# A minibinder against a Pseudomonas adhesin

Target, an adhesin from an unclassified Pseudomonas (possibly a single domain): MGAGARIVELERPRQVQPGRVDKKLPVASIVFSQRQLDRKFKHAVDFGVVTTKKNAQTLRAYELGIMKHMSAPETVRKGTYGFVKGSKVYFNPTTNNIVVVSEAGEFVTGFNLKAQTPQLINYIENGVLR

Starting minibinder, 91 residues: MSEEAEKIFLKFVELLKQVFIDEPETAQKYANKFDEAMKNPSVENLDKVYAEVAKEIDEYQKEDNLDKDGLEDIKEDMKELIDEFIKKFLQ

This is the structural model for those sequences.
Amino acid sequence: MGAGARIVELERPRQVQPGRVDKKLPVASIVFSQRQLDRKFKHAVDFGVVTTKKNAQTLRAYELGIMKHMSAPETVRKGTYGFVKGSKVYFNPTTNNIVVVSEAGEFVTGFNLKAQTPQLINYIENGVLR
Amino acid sequence: MSEEAEKIFLKFVELLKQVFIDEPETAQKYANKFDEAMKNPSVENLDKVYAEVAKEIDEYQKEDNLDKDGLEDIKEDMKELIDEFIKKFLQ
């Protein structure tokens, strides 16, 4: 099951129902380092942060915008980032936003993958973001 | 600029966009540097563009903990484009 924004792994929680396939997975636990949020804040506008002023409050808003992307029902896990082995890309086809999470579950980056670019086309066709 | 020089430029820019997919300002910076070097071309100017881009890619790799293999391939492709320009237009 390709997960949507609420739960990226499975549709409904796997509680007492053996063998079910209609559940959303729990939202993947993403570890946010403040260094990585700071480095990638230039993309915060893509996730609803309407200011370029960088401070603790707006960095938290960026983090929350990423988490909202991850839980959105349209968001699917598809492919990998070509420069981070084992990474997972979480793509929302409604917004064209992506979030990249390392194999270890760490936030790598998030931004809008512009329509009609070779990067989007390659990602859609080949499952590799680069 | 000739059609062949333009093709080399566009291929180089595409590589910049691949490696700096989440840093478009960096891709643009080095696209501008390559464009400037092509306006006043010399072996020194073109080799300097490559050296600066390669250093930027190495720094980016370390900052984001990126895998070296794909980035080394891109650097090799960039070097080949620079050398192609030198061979075709400066030798």

The site combines basic and aromatic surfaces. Binder D22, E23, E25, E63 and D64 form salt bridges within a cluster of target R35, R39, K40 and K42. Binder L66, D67, L71 and I74 gather around target F83, while binder E14, Q18 and I21 lie along target P118, Q119, L129 and R130.

All structures and binding outcomes here come from computation, and none from experiment. Each step makes its replacements on the running best, initially the starting design, and is compared with it.

## The basic cluster and the helices around it

Step 1 makes E63Q and L71V, and predicted binding is reduced. At the end of binder helix 3, E63 forms salt bridges with target R35 and R39, whereas neutral Q63 holds no steady contact. In helix 4, the smaller V71 still packs against target F83. The binder docks differently, and either replacement could be responsible.

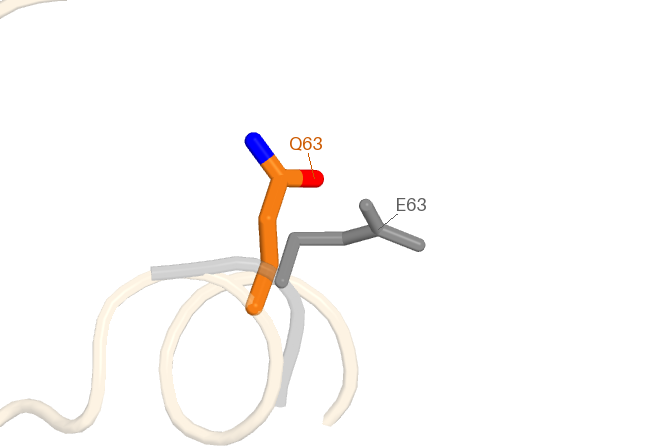
E63Q with the old binder laid onto the new pose, the old side chain gray and the new one orange; target residues, blue in these close-ups, are too distant to appear. Only one of the repeated predictions is pictured each time, with dashes for its possible hydrogen bonds; the description keeps to bonds found in a majority of the models.

Step 2, with E23D and L71Q, is far less likely to bind, by the model. No reliable pose emerges. Binder E23, in the loop after helix 1, pairs with target R39 and K42, and aspartate offers the same charge with less reach. Q71 puts a polar amide where leucine meets the target F83 ring. Either mismatch might contribute.

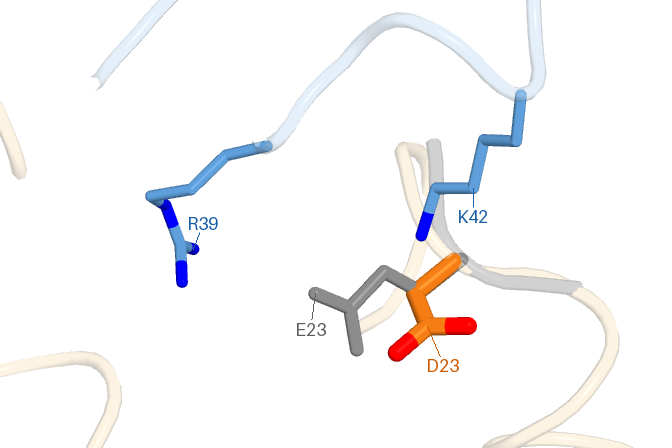
E23D laid onto the earlier pose, with target R39 and K42.

Step 3 makes E14D and Q18M in helix 1, and predicted affinity falls sharply. Binder E14 rests on target P118 and hydrogen-bonds to target Q119, but D14 keeps neither contact. M18 packs against target F83 and R130, without the amide through which Q18 hydrogen-bonds to R130. Binder D67 also loses some of its hold on target V84 and K85. The added nonpolar contact apparently cannot offset these losses.

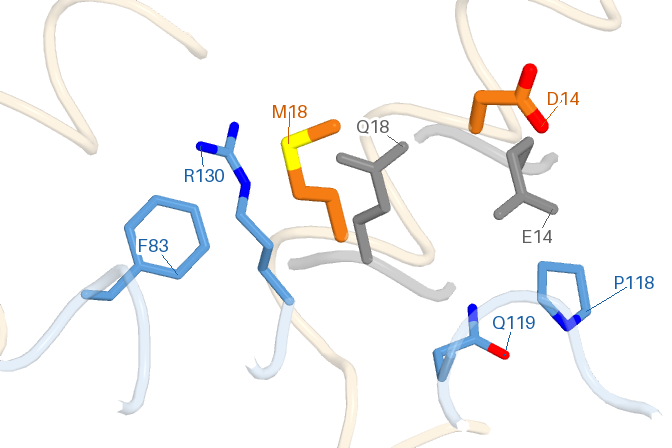
Q18M and E14D, with target F83, P118, Q119 and R130.

Step 4 combines E63H with L71V and is predicted to impair binding. Binder H63 finds no lasting partner in place of target R35 and R39, V71 stays on target F83, and the pose changes. Since step 1 also contains L71V, the smaller side chain there could explain both results as readily as the lost charge.

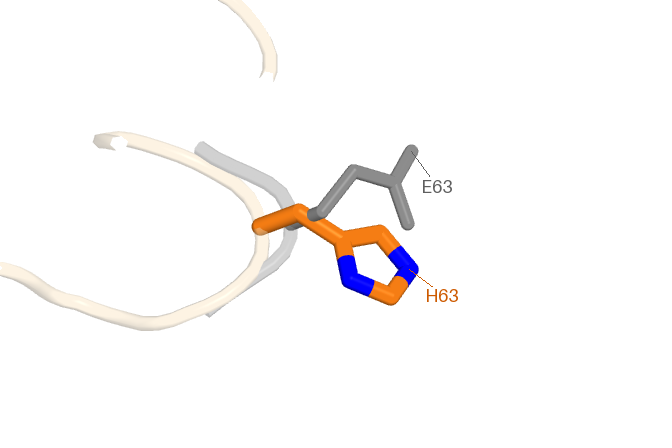
E63H with the old binder laid onto the new pose and no target residue near enough to draw.

Step 5 makes P24E and D64E, and predicted binding is improved. In binder helix 2, P24 has no steady contact, while E24 forms a salt bridge with target K114. In helix 3, E64 keeps the aspartate's bridges to target R39 and K40 and adds a hydrogen bond to target Q36, plausibly through its extra reach. Binder E23 gains a bridge to target K40, although the bridges from binder E25 to target K42 and binder E63 to target R35 disappear. Both replacements enter the running best, with their separate shares unknown.

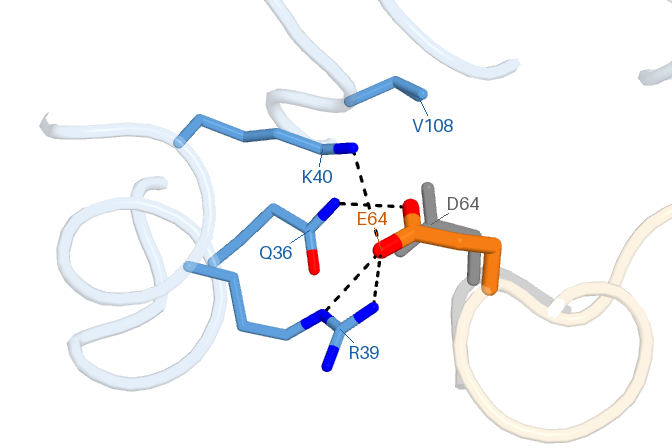
D64E, with target Q36, R39, K40 and V108.

With E63A and G70P in step 6, predicted affinity rises. Binder A63 gives up the glutamate's packing and salt bridge with target R39 but keeps the backbone hydrogen bond to target R35, so a charge here is dispensable in this setting. G70 only grazes target F83 and R130, whereas the P70 ring packs against F83 and may also stiffen the start of helix 4. Binder Y60 gains a hydrogen bond to target K40. The pair is carried forward as the new running best.

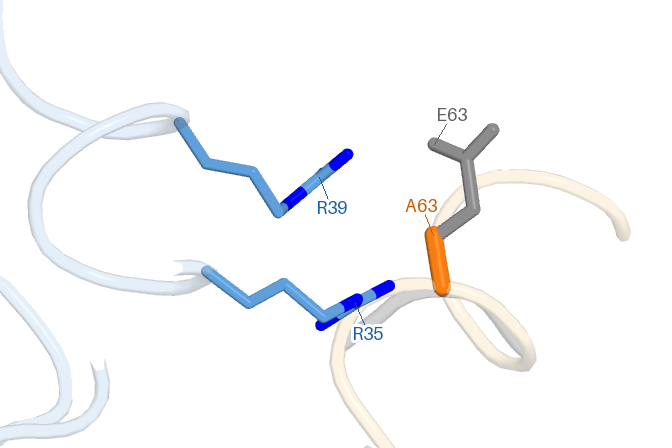
E63A, with target R35 and R39.

Step 7 makes E14Q and E64K, and predicted binding is greatly reduced. Binder K64 brings a positive charge to a position that faces target R39 and K40, and both bridges vanish along with the hydrogen bond to target Q36. Binder Q14 loses target P118 and Q119 as the pose changes. Charge repulsion is a likely cause, though it is not tested alone.

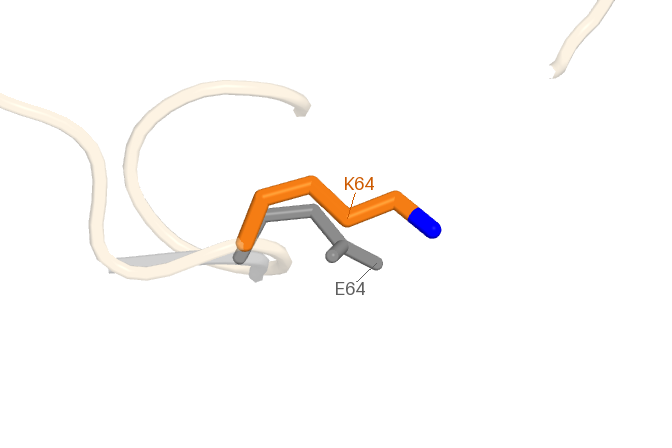
E64K with the old binder laid onto the new pose and no target residue within drawing range.

## The two binder loops and their neighbors

Step 8 pairs K17L with D22I and is predicted to impair binding severely. Binder D22, in the loop after helix 1, bridges to target K40, hydrogen-bonds to target T109 and, through its backbone, to target H43, and packs on target F111. Isoleucine cannot supply the charged or polar side-chain contacts, and I22 holds nothing in the altered pose. Neither does L17, though binder K17 only brushes target Q119 to begin with.

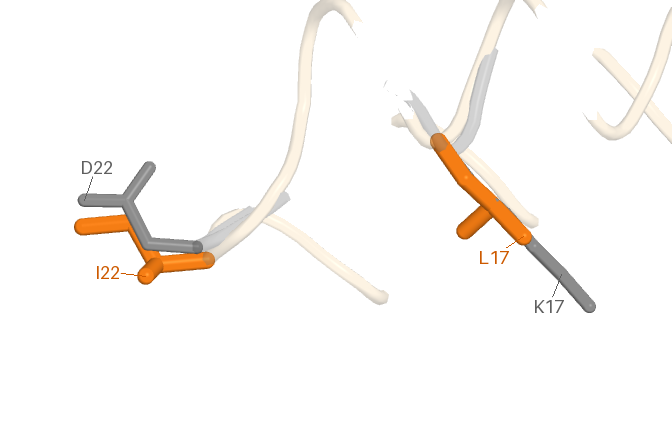
D22I and K17L with the old binder laid onto the new pose and no target residue close enough to show.

In step 9, I21Q and L66R leave the design much less likely to bind, by the model. Binder I21 nestles among target F111, Q119, L129 and R130. In a different pose, Q21 instead hydrogen-bonds to the backbone of target G82. In the loop after helix 3, L66 packs on target F83, while R66 ends up against the like charge of target R130. Both replacements remove nonpolar packing, which probably matters here.

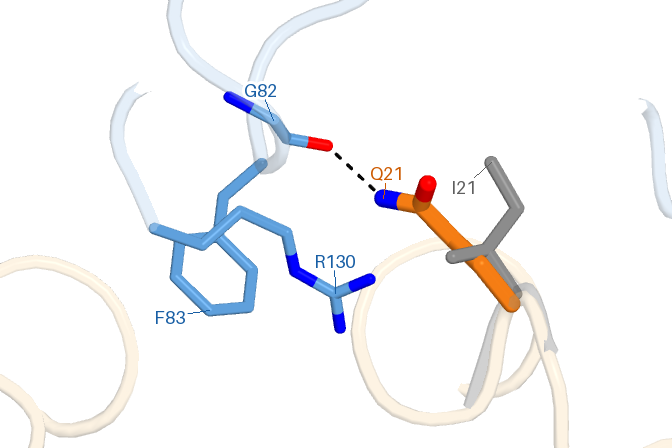
I21Q with the old binder laid onto the new pose, beside target G82, F83 and R130.

Step 10 makes K17E and L66V, and predicted affinity drops steeply. The model settles on no dependable pose. Valine is shorter than leucine and may cover target F83 less well. Binder K17 has so little target contact that any cost of reversing its charge cannot be read from the interface.

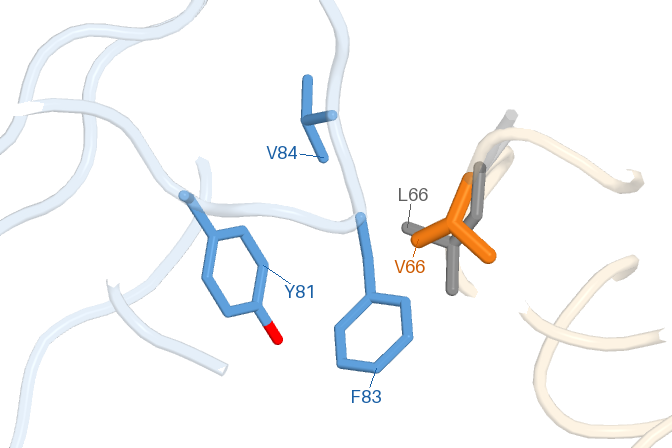
L66V, with target Y81, F83 and V84.

For K17T with E64W in step 11, predicted binding is strongly reduced. Again there is no trustworthy pose. Tryptophan puts a bulky, uncharged ring where binder E64 engages target Q36, R39 and K40, which seems a poor match. Threonine replaces a lysine that only skims target Q119.

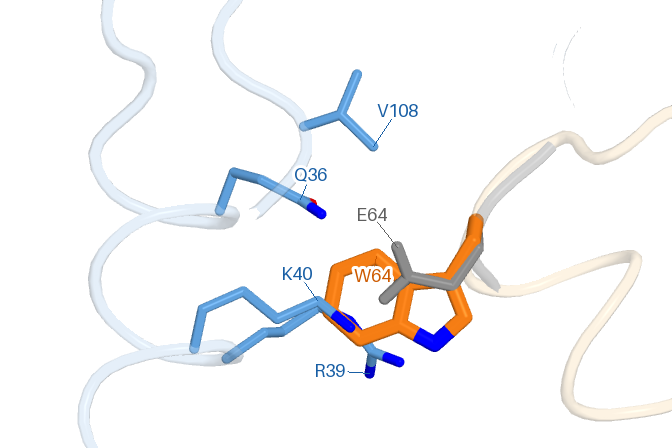
E64W laid onto the earlier pose, with target Q36, R39, K40 and V108.

Step 12 tries K17N with E64W, and this design too is far less likely to bind, by the model. Its placement is also unresolved. The shared loss of the acid facing target R39 and K40 is a simple explanation, but both steps also remove binder K17, so the tryptophan is not isolated.

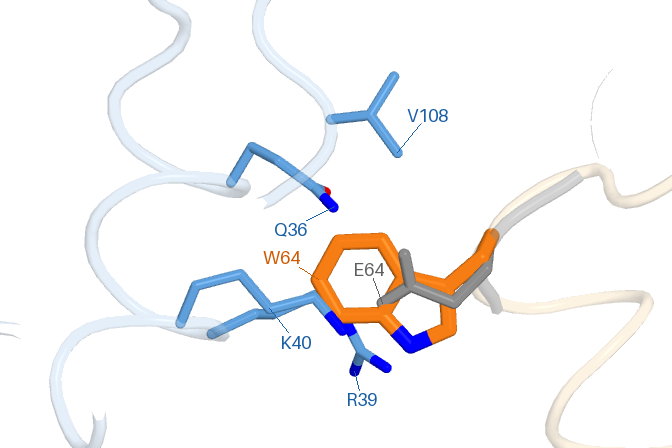
E64W from the K17N variant, laid onto the earlier pose beside target Q36, R39, K40 and V108.

Step 13 makes Q18D and E23V, a pair predicted to impair binding greatly. Binder Q18 packs and hydrogen-bonds against target R130. Although its charge complements arginine, the shorter D18 only grazes that residue in a changed pose. Binder V23 cannot form the glutamate's bridges to target K40 and K42. Lost reach and lost charge may both count.

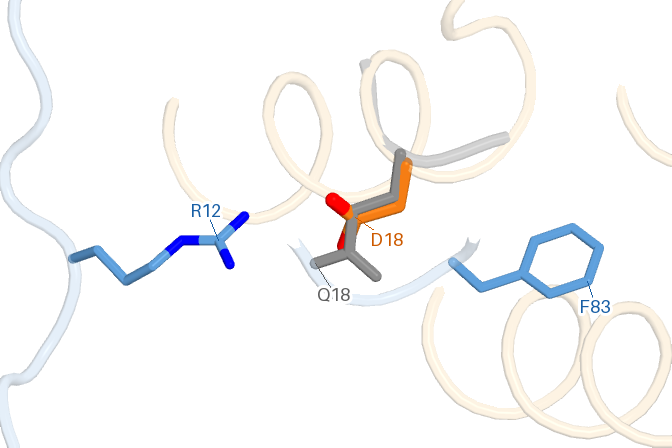
Q18D with the old binder laid onto the new pose, near target R12 and F83.

## The rim and center of the interface

Step 14 makes E14D and E24D, and predicted binding is essentially unchanged. Binder D14 retains only a faint touch on target P118 and Q119, and D24 loses the bridge to target K114. These contacts therefore appear expendable. That points toward Q18M as the costlier replacement in step 3, although the background differs. The running best stays as it is.

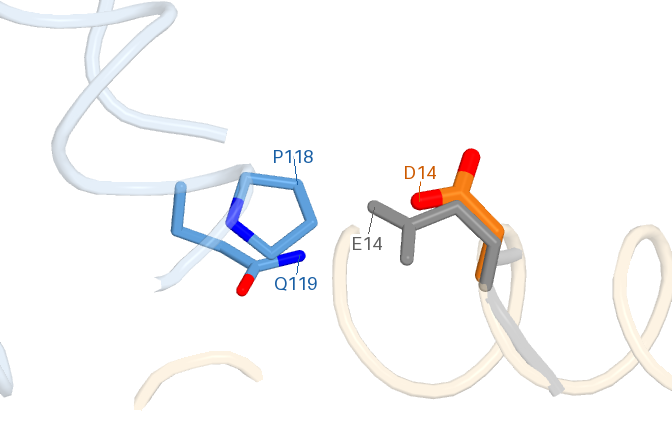
E14D, with target P118 and Q119.

With K17R and L71Q in step 15, predicted affinity falls a long way. Binder R17 keeps the lysine's charge and its glancing contact with target Q119. Q71 scarcely reaches target F83, where leucine packs, while binder E23 gains some packing on target K42. The clearest loss is nonpolar cover on F83, consistent with step 2, but an effect of R17 remains possible.

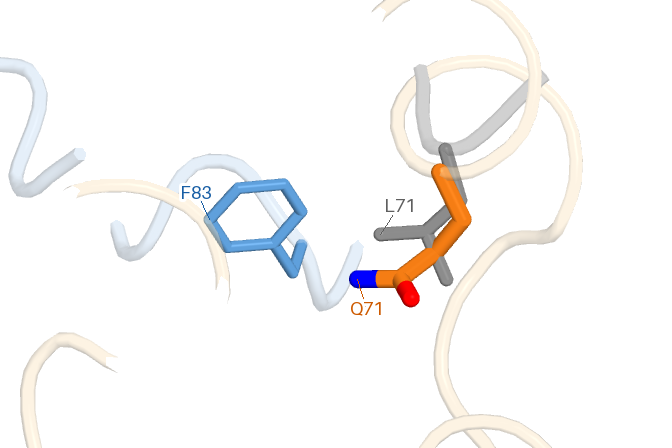
L71Q, with target F83.

Step 16 makes D22E and D67E, and predicted binding is heavily reduced. Binder E22 still engages target K40, H43, T109 and F111 and adds a hydrogen bond to target Y81, but loses the backbone bond to H43. Binder E67 keeps the backbone-to-backbone bond with target F83, yet loses packing on target V84 and the bond to the target K85 backbone. Elsewhere, binder A63 gains a backbone bond to target R39, while binder Q18 loses its hydrogen bond to target R130, binder I21 its packing there, and binder E23 its bridge to target K40. The longer acids may nudge their neighbors out of register.

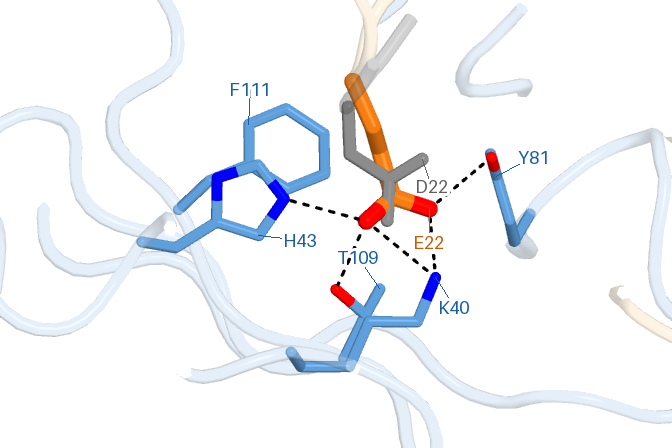
D22E, with target K40, H43, Y81, T109 and F111.

Step 17, Q18K with N65G, is predicted to impair binding substantially. No convincing pose is found. Lysine would place a positive charge beside target R130, where binder Q18 makes a hydrogen bond. Binder N65 has no steady target contact, but glycine could loosen the loop that presents binder L66 and D67 to target F83.

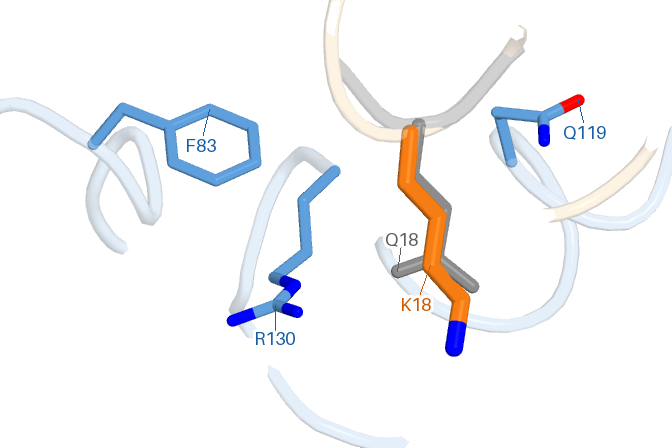
Q18K laid onto the earlier pose, with target F83, Q119 and R130.

Step 18 makes I21H and D22E, and the design is much less likely to bind, by the model. The binder sits differently, with H21 just brushing target R130 and E22 holding no steady contact. Since E22 keeps most of its partners in step 16, the polar ring at position 21 may be what dislodges this loop from target F111 and L129.

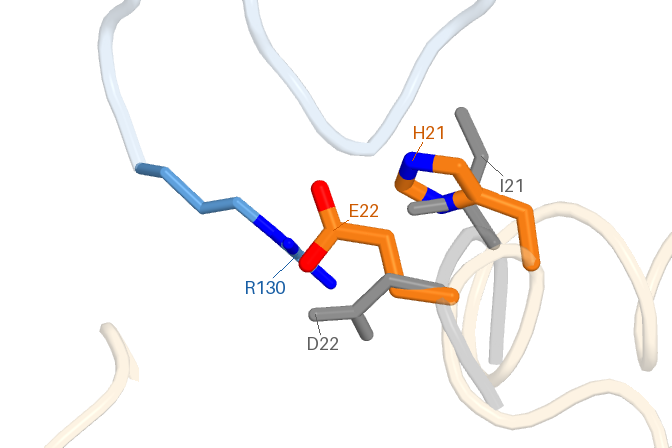
I21H and D22E with the old binder laid onto the new pose, near target R130.

Step 19 makes E24Q and A63I, and predicted affinity falls sharply. In a new pose, binder Q24 leaves target K114 to hydrogen-bond with the backbone of target V8 and pack on target L10. Binder I63 loses the backbone bond to target R35. Step 14 tolerates losing the K114 bridge, so the bulky, branched isoleucine is the likelier cause, though step 14 does keep the negative charge.

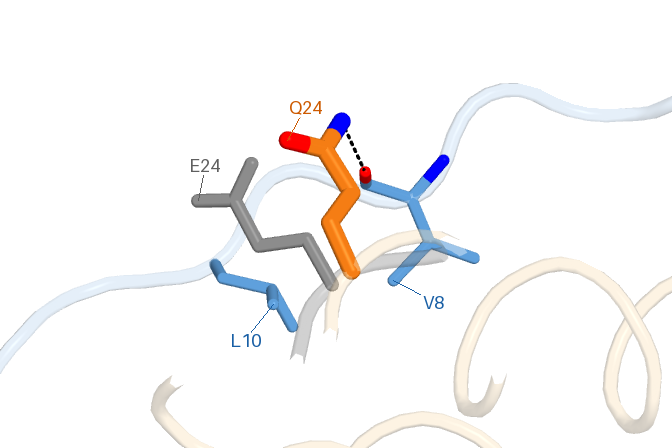
E24Q with the old binder laid onto the new pose, beside target V8 and L10.

## What the target wants from a binder

The overall best is the step 6 design, carrying P24E, E63A, D64E and G70P. Its predicted binding is greatly improved over the start, and its interface is modelled with confidence.

Final sequence: MSEEAEKIFLKFVELLKQVFIDEEETAQKYANKFDEAMKNPSVENLDKVYAEVAKEIDEYQKAENLDKDPLEDIKEDMKELIDEFIKKFLQ

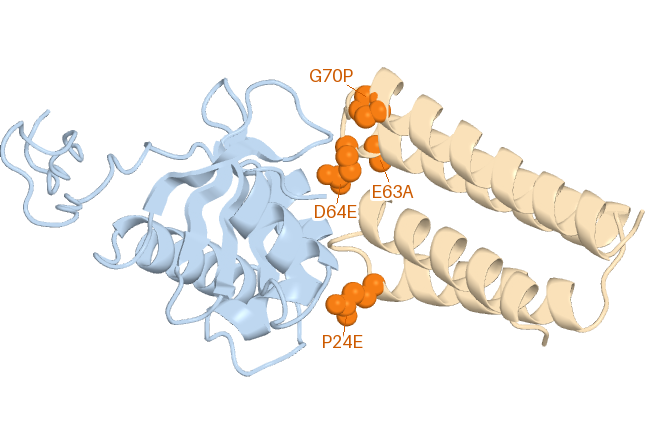
The whole final complex, with the target pale blue, the binder pale orange and side chains that differ from the start as orange spheres.

The predictions favor acids facing the target's basic cluster: aspartate at binder position 22 for target K40 and T109, glutamate at 23 for target K40 and K42, and glutamate at 64 for target Q36, R39 and K40. Alanine suffices at binder position 63, whose backbone bonds to target R35.

They also favor nonpolar packing, with binder L66, P70, L71 and I74 around target F83 and binder I21 against target F111 and L129. Binder D67 secures the target F83 loop through backbone bonds, and the neutral amide of binder Q18 suits target R130. The contacts of binder E14 and E24 seem less important.

The changes to avoid, on these predictions, are positive charges beside the target's arginines and lysines, polar side chains at binder positions 21, 66 and 71, and nonpolar ones at 22, 23 and 64. Even with charge preserved, changes of length at 22, 23 and 67 accompany large predicted losses, as does every replacement of binder K17, for reasons its contacts do not reveal. Because all replacements come in pairs, each preference for a single position remains an inference.